Designing a minibinder for a Trm112p-like protein

This site on a Trm112p-like protein mixes nonpolar side chains, acidic groups and loops with exposed backbone. A binder has to cover the greasy surface while compensating any polar group from which it strips water.

Target: MINKDLLEIVACPETLQPLTEADGALIARVNAAIAGRTLTNVGGERVTEPIEGGLLREDGQIVYPIRDGIPVLLVDEGIAVPAA

Starting binder, a helical protein of 66 residues: SRVELAFLLNKLILEVEEEDEIEDAVDRFRRELKKSGFSKKKQRRLAKSLRKELKGNVRYLKRKSQ

Modelled complex:
């Protein structure tokens, strides 16, 4: 889990919007889409491994995965939030 | 600027993989905080937070690589 003080500074690498920690329901939806092989990231790569968490962009449209305890704050690694 | 600060922090979180890189990263972050107008109190607090975060990341990466 990223330090709360640092969350005030990290931002979407594309739009500079604030990020917050994704809740468990959002993570479950992303992981279900990964399991269903229906999910590609912004860079066009298929996402094949479940994520352990994510940082959600303020507009709710993109989540940046947390992998190996590290937020992957790269534009191409962003994941469009699956519809509920 | 705030933009440069966010990009630097994003980069440091991803790129620091070794214990001996941590203090240089913290020093770079602190300098950018100063340029962005953060008070000395906030600079110290945020630098501490980054050091702690990077130490945790390096420790985790070491365990994964063994």

All structures and binding outcomes here are computed predictions, not measurements. Each mutant is built on and compared with the reference, the best design so far. Replacements are always in the binder, and target residues are labelled as such.

N10L scores far below the starting design. The asparagine, on helix 1, hydrogen-bonds to the backbone of target A11 and rests against target L73. A leucine side chain cannot form that bond, which may explain why no reliable complex is predicted.

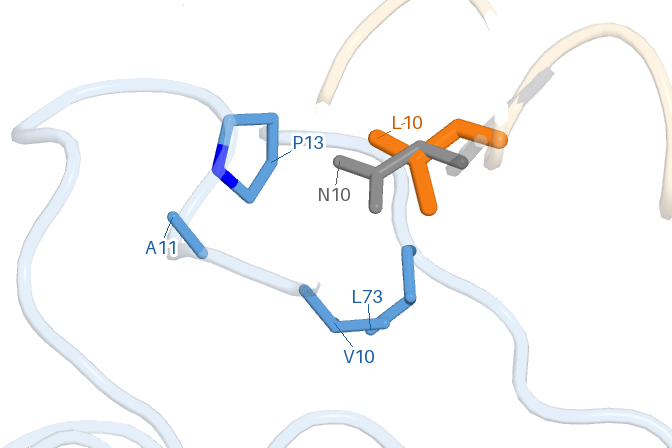
N10L near target V10, A11, P13 and L73, with the old side chain gray, the new one orange and target residues blue. Each close-up shows one of several predicted models, with close polar atoms joined by dashes; the text counts only contacts that most of the models share.

R2M+L5I+S49G underperforms in silico. Binder R2 loses its hydrogen bond to the backbone of target E8, position 49 loses one to target D5, and I5 only grazes target I9. Any of these could contribute.

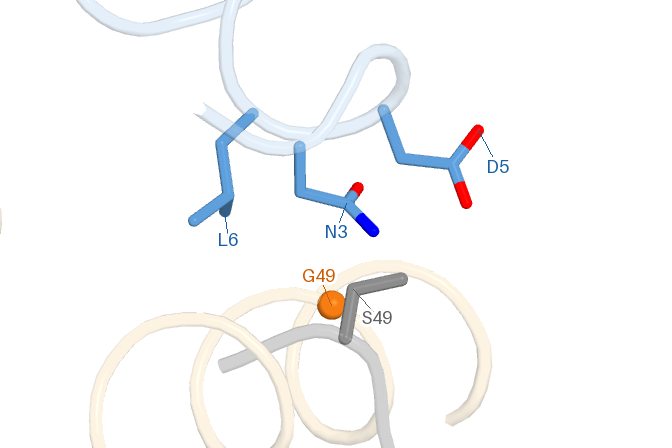
S49G near target N3, D5 and L6.

S49L scores above the reference and replaces it. On helix 3, leucine gives up serine's hydrogen bond but lies against target N3, D5 and L6. Covering this surface is apparently worth more than the bond.

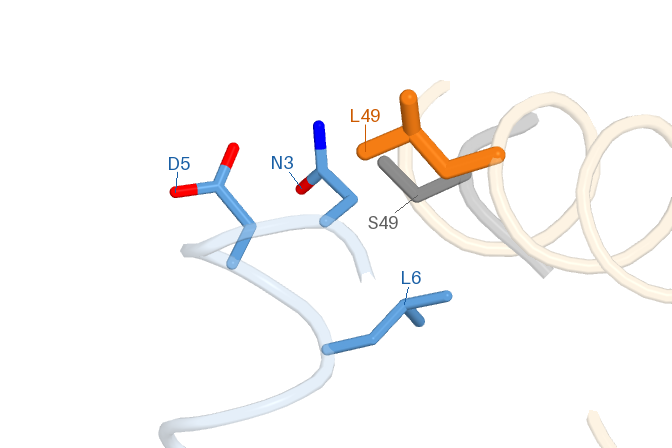
S49L near target N3, D5 and L6.

For N10D+E53R+N57V, predicted affinity is far lower. The original residues touch target A11, I2 and I70 respectively, and the mutant cannot be placed reliably. Aspartate lacks asparagine's side-chain hydrogen-bond donor, a plausible cause, though not an isolated one.

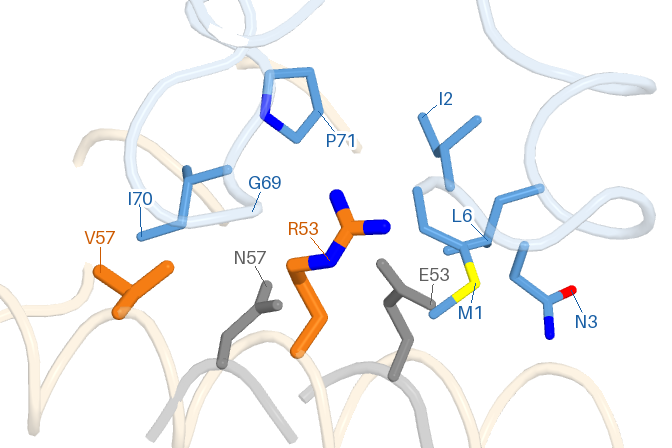
E53R+N57V near target I2, N3, L6, I70 and P71.

L5I+E53Y+N57M far outperforms the reference in silico and is carried forward. The binder shifts on the target. Y53 now lies against target I70 and P71, hydrogen-bonding to the latter's backbone, while M57 reaches beyond target I70 to V72 and L74. Binder I5 keeps the contact with target I9, and binder N10 moves its backbone bond to target C12. Better coverage of the nonpolar loop probably helps, but the credit belongs to the set.

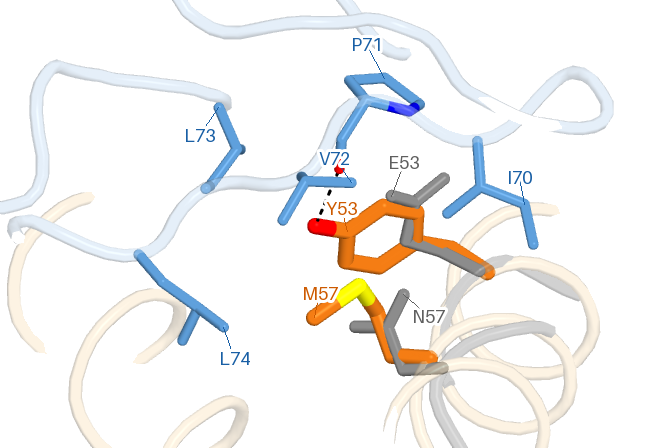
E53Y+N57M near target I70 through L74, with the old binder laid onto the new pose.

R2I+Y60L+K64Y scores far below this reference. Position 2 loses its bond to target E8, position 60 its hydrogen bond to target E77, and position 64 its salt bridges to target E45 and E77. Both L60 and Y64 touch target R67, seemingly poor compensation.

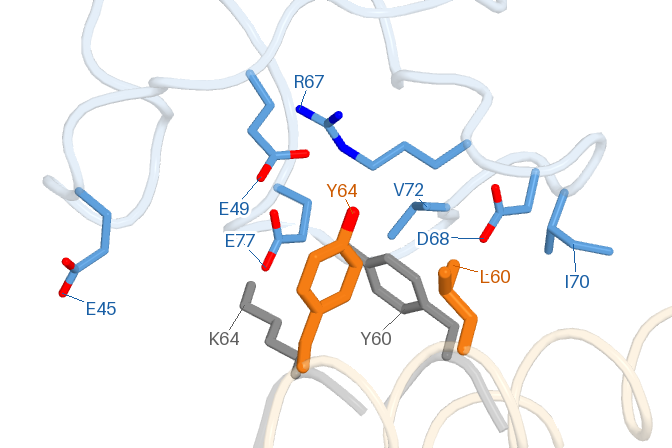
Y60L+K64Y near target E45, R67, D68 and E77.

With F7A+F29L+L61K, predicted affinity is higher, and this becomes the reference. Alanine sits against target L16, which phenylalanine only brushed. Binder A6 gains contact with target A11, and binder N10 regains its bond there, so less bulk may let helix 1 settle closer. However, L29 also leaves target I9 as binder F38 meets it, while K61 still only skims target L74.

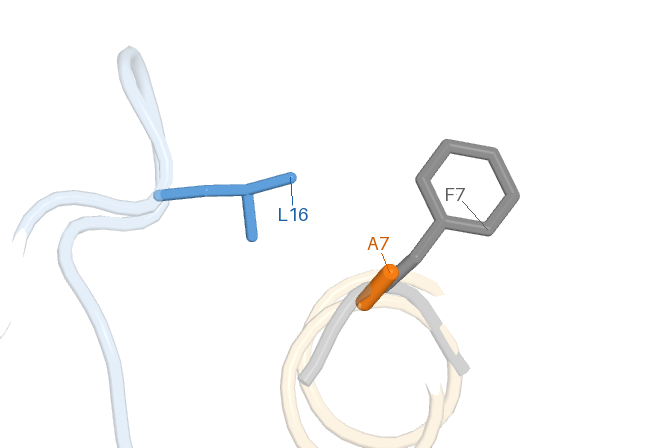
F7A beside target L16.

N10M+K42W+Y53M underperforms heavily in silico. M10 touches the target but makes neither backbone bond to target A11 and C12. W42 forfeits salt bridges to target D5 and E8, and M53 drops the bond to target P71. Nonpolar contact seems unable to offset these combined losses.

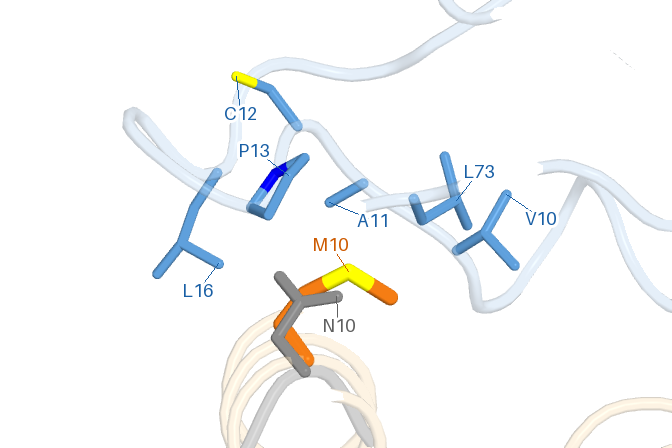
N10M near target A11, C12, P13 and L73.

R63P scores below the reference. The salt bridge to target D68 disappears, as does the one from binder K64 to target E77. Proline lacks a backbone NH and may distort the end of helix 3.

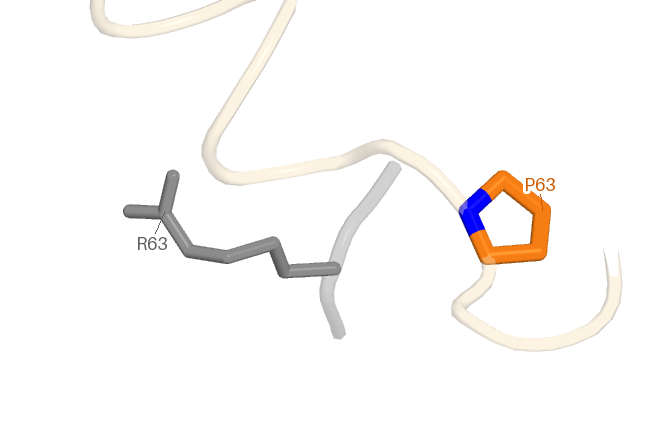
R63P, with the old binder laid onto the new pose.

E19D+L49A+Y53D has a far lower predicted affinity. Position 19 is off the interface, and A49 still touches target N3. D53 keeps contact with target P71 but loses the hydrogen bond and the contacts with target L6 and I70. A short, charged side chain probably suits this nonpolar patch poorly.

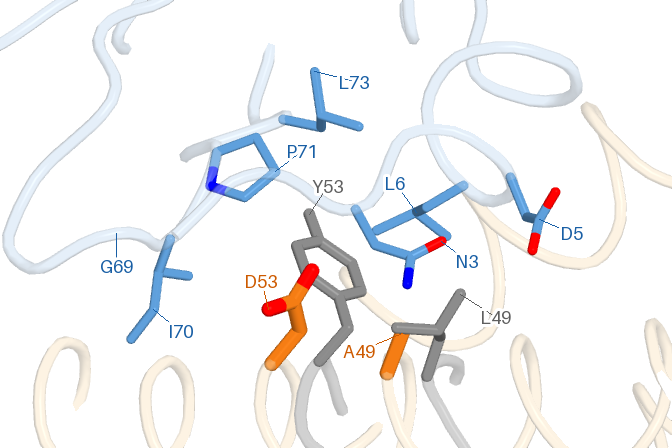
L49A+Y53D near target N3, L6, I70 and P71.

L46R scores level with the reference and is not kept. Arginine preserves leucine's contacts with target D5 and I9 and adds a salt bridge to the former. Binder I5 and F38 lose touch with target I9, perhaps cancelling the gain.

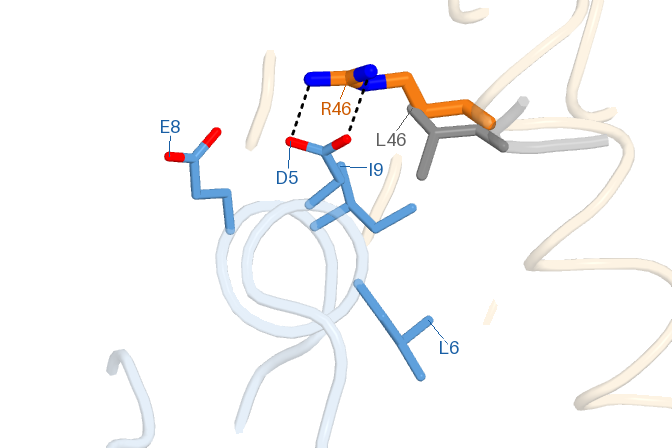
L46R near target D5, L6, E8 and I9.

R2K leaves predicted affinity essentially unchanged, and the reference stands. Lysine stays against target E8 and adds a salt bridge. Such pairs often gain little, because both charges are already well solvated by water.

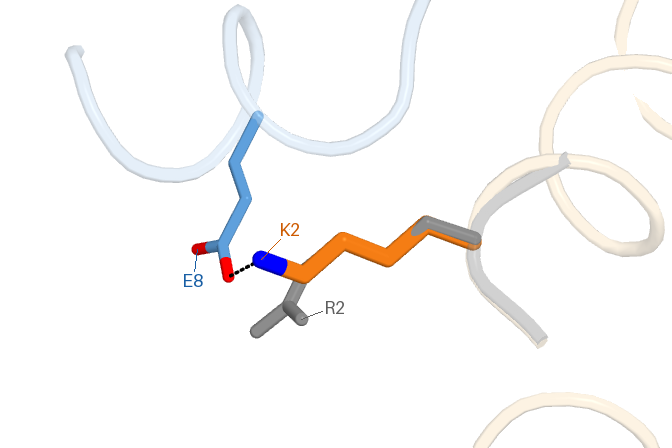
R2K beside target E8.

L50I performs about the same in silico and is set aside. Both isomers contact target I9, suggesting some tolerance for side-chain shape here.

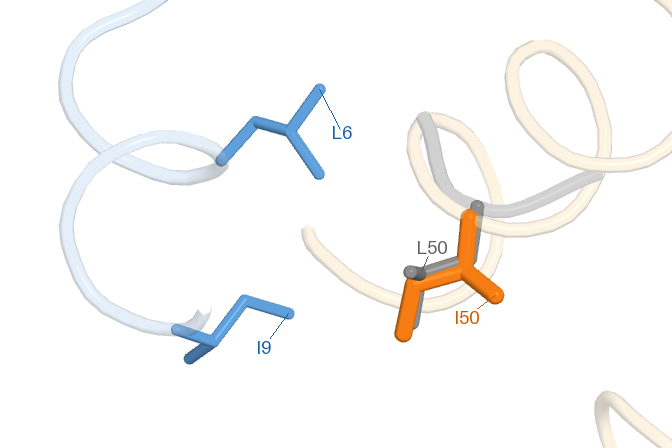
L50I near target L6 and I9.

For F38H+K61V+K64H, predicted affinity is lower. H38 leaves target I9, V61 remains marginal at target L74, and H64 loses the salt bridges to target E45 and E77. Histidine, polar but mostly uncharged, probably stands in poorly for both phenylalanine and lysine.

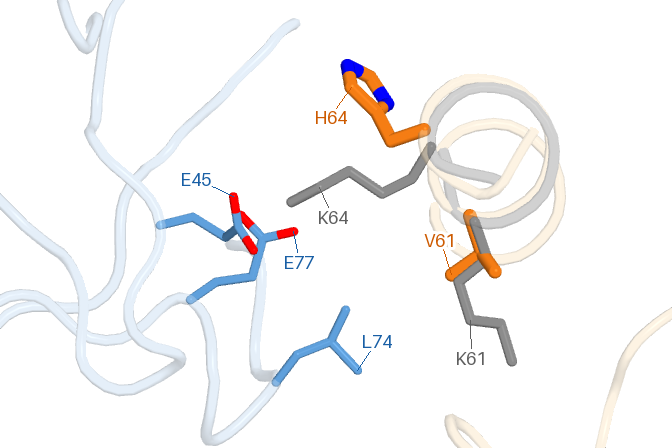
K61V+K64H near target E45, L74 and E77.

I13L+L49A+Y53E scores far below the reference. L13 and A49 keep their partners, target L73 and N3, whereas E53 loses target I70 and the bond to target P71. An acid at 53 is again suspect, although both Y53D and Y53E come with L49A, so their effects cannot be separated from it.

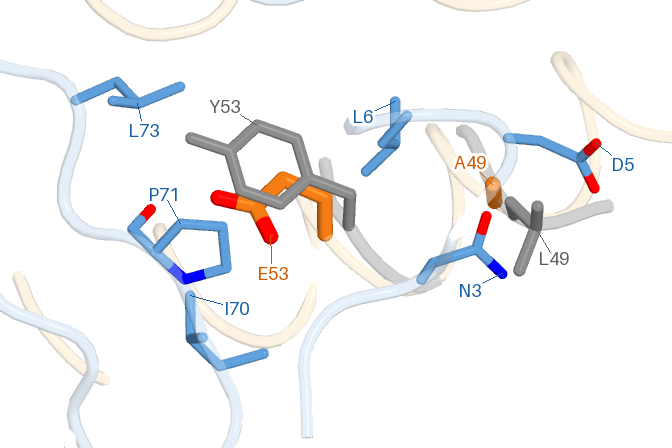
L49A+Y53E near target N3, L6, I70 and P71.

R45N+Y53L+Y60H roughly ties with the reference in silico and is not adopted. N45 loses a salt bridge to target D5, while H60 preserves tyrosine's contacts with target V72 and E77. L53 touches target L6 and P71 without a hydrogen bond, suggesting that nonpolar bulk matters more here than the hydroxyl.

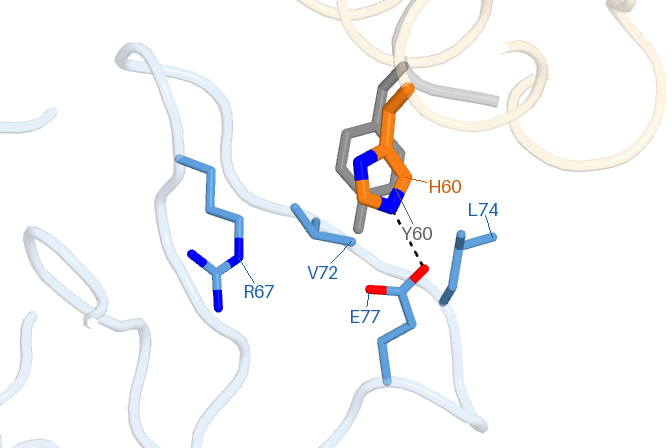
Y60H near target R67, V72, L74 and E77.

With I5V+Y60F+R63F, predicted affinity holds steady, and the reference stays. V5 still meets target I9, and F60 exchanges the hydrogen bond to target E77 for contact with target L74. F63 loses the salt bridge to target D68, which suggests that the earlier proline cost more than that bridge alone.

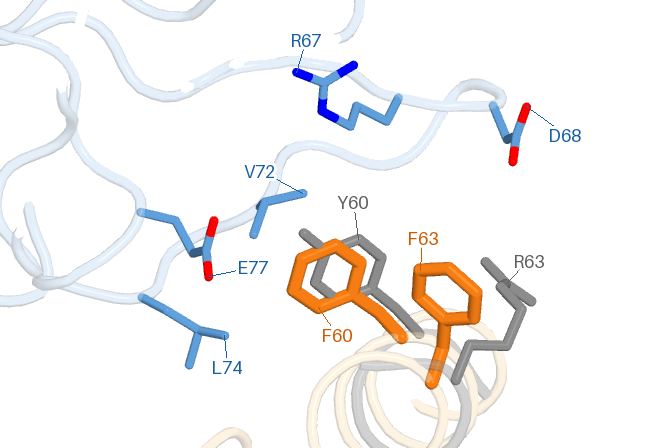
Y60F+R63F near target D68, V72, L74 and E77.

N10W+L46D+Y60R underperforms severely in silico. No dependable complex emerges, so new contacts cannot explain the result. Tryptophan may be too large for asparagine's place by target A11 and C12, and D46 would bring a negative charge near target D5.

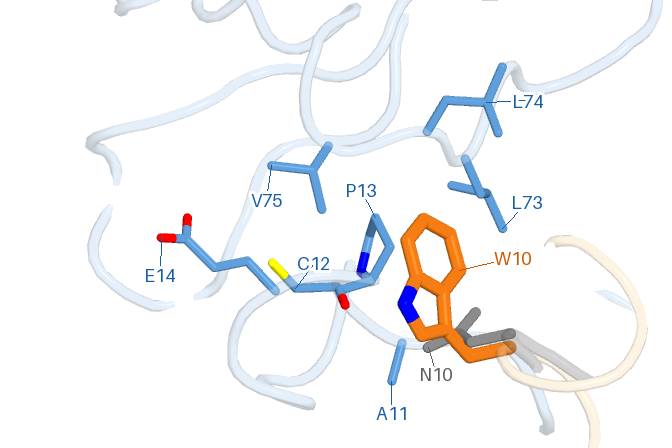
N10W near target A11, C12, P13 and L73, with the mutant laid onto the earlier pose.

I5Q scores on a par with the reference and is not retained. Glutamine keeps the contact with target I9 and bonds to its backbone, but binder A6 and N10 lose their interactions with target A11, possibly an even trade.

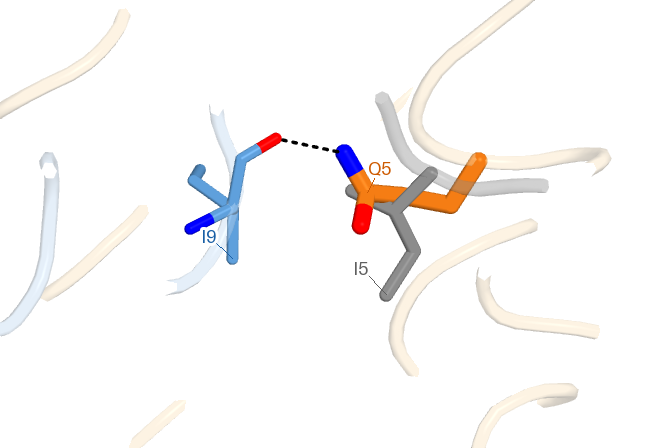
I5Q beside target I9.

The best design overall carries L5I+F7A+F29L+S49L+E53Y+N57M+L61K. It scores far above the start, and its interface is predicted with confidence.

Final binder: SRVEIAALLNKLILEVEEEDEIEDAVDRLRRELKKSGFSKKKQRRLAKLLRKYLKGMVRYKKRKSQ

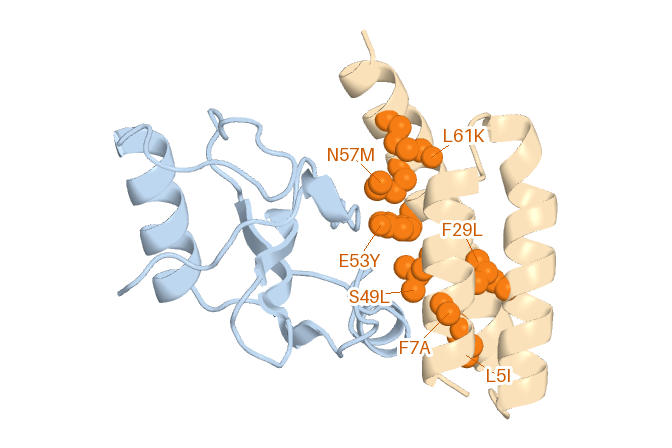
The final complex, with the target pale blue, the binder pale orange and side chains that differ from the start as orange spheres.

On helix 1, the predictions favor asparagine at position 10, bonding to the target backbone at A11 and C12. Every mutant that replaces it scores far lower, although only N10L isolates the effect. Nearby, the best design has small residues at 6 and 7 and a nonpolar one at 13.

On helix 3, they favor leucine at 49, tyrosine or leucine at 53, and methionine at 57, the last supported only in combination. Together these cover target N3, L6 and the loop from I70 to L74. Position 60 accepts several aromatic rings, and lysine at 64 appears useful opposite target E45 and E77. Positions 2, 5, 46 and 50 tolerate some variation, and extra salt bridges from 2 or 46 bring no predicted gain. The predictions argue against replacing binder N10, putting proline at 63 and, less certainly, placing acids at 46 or 53 or removing the charge at 64.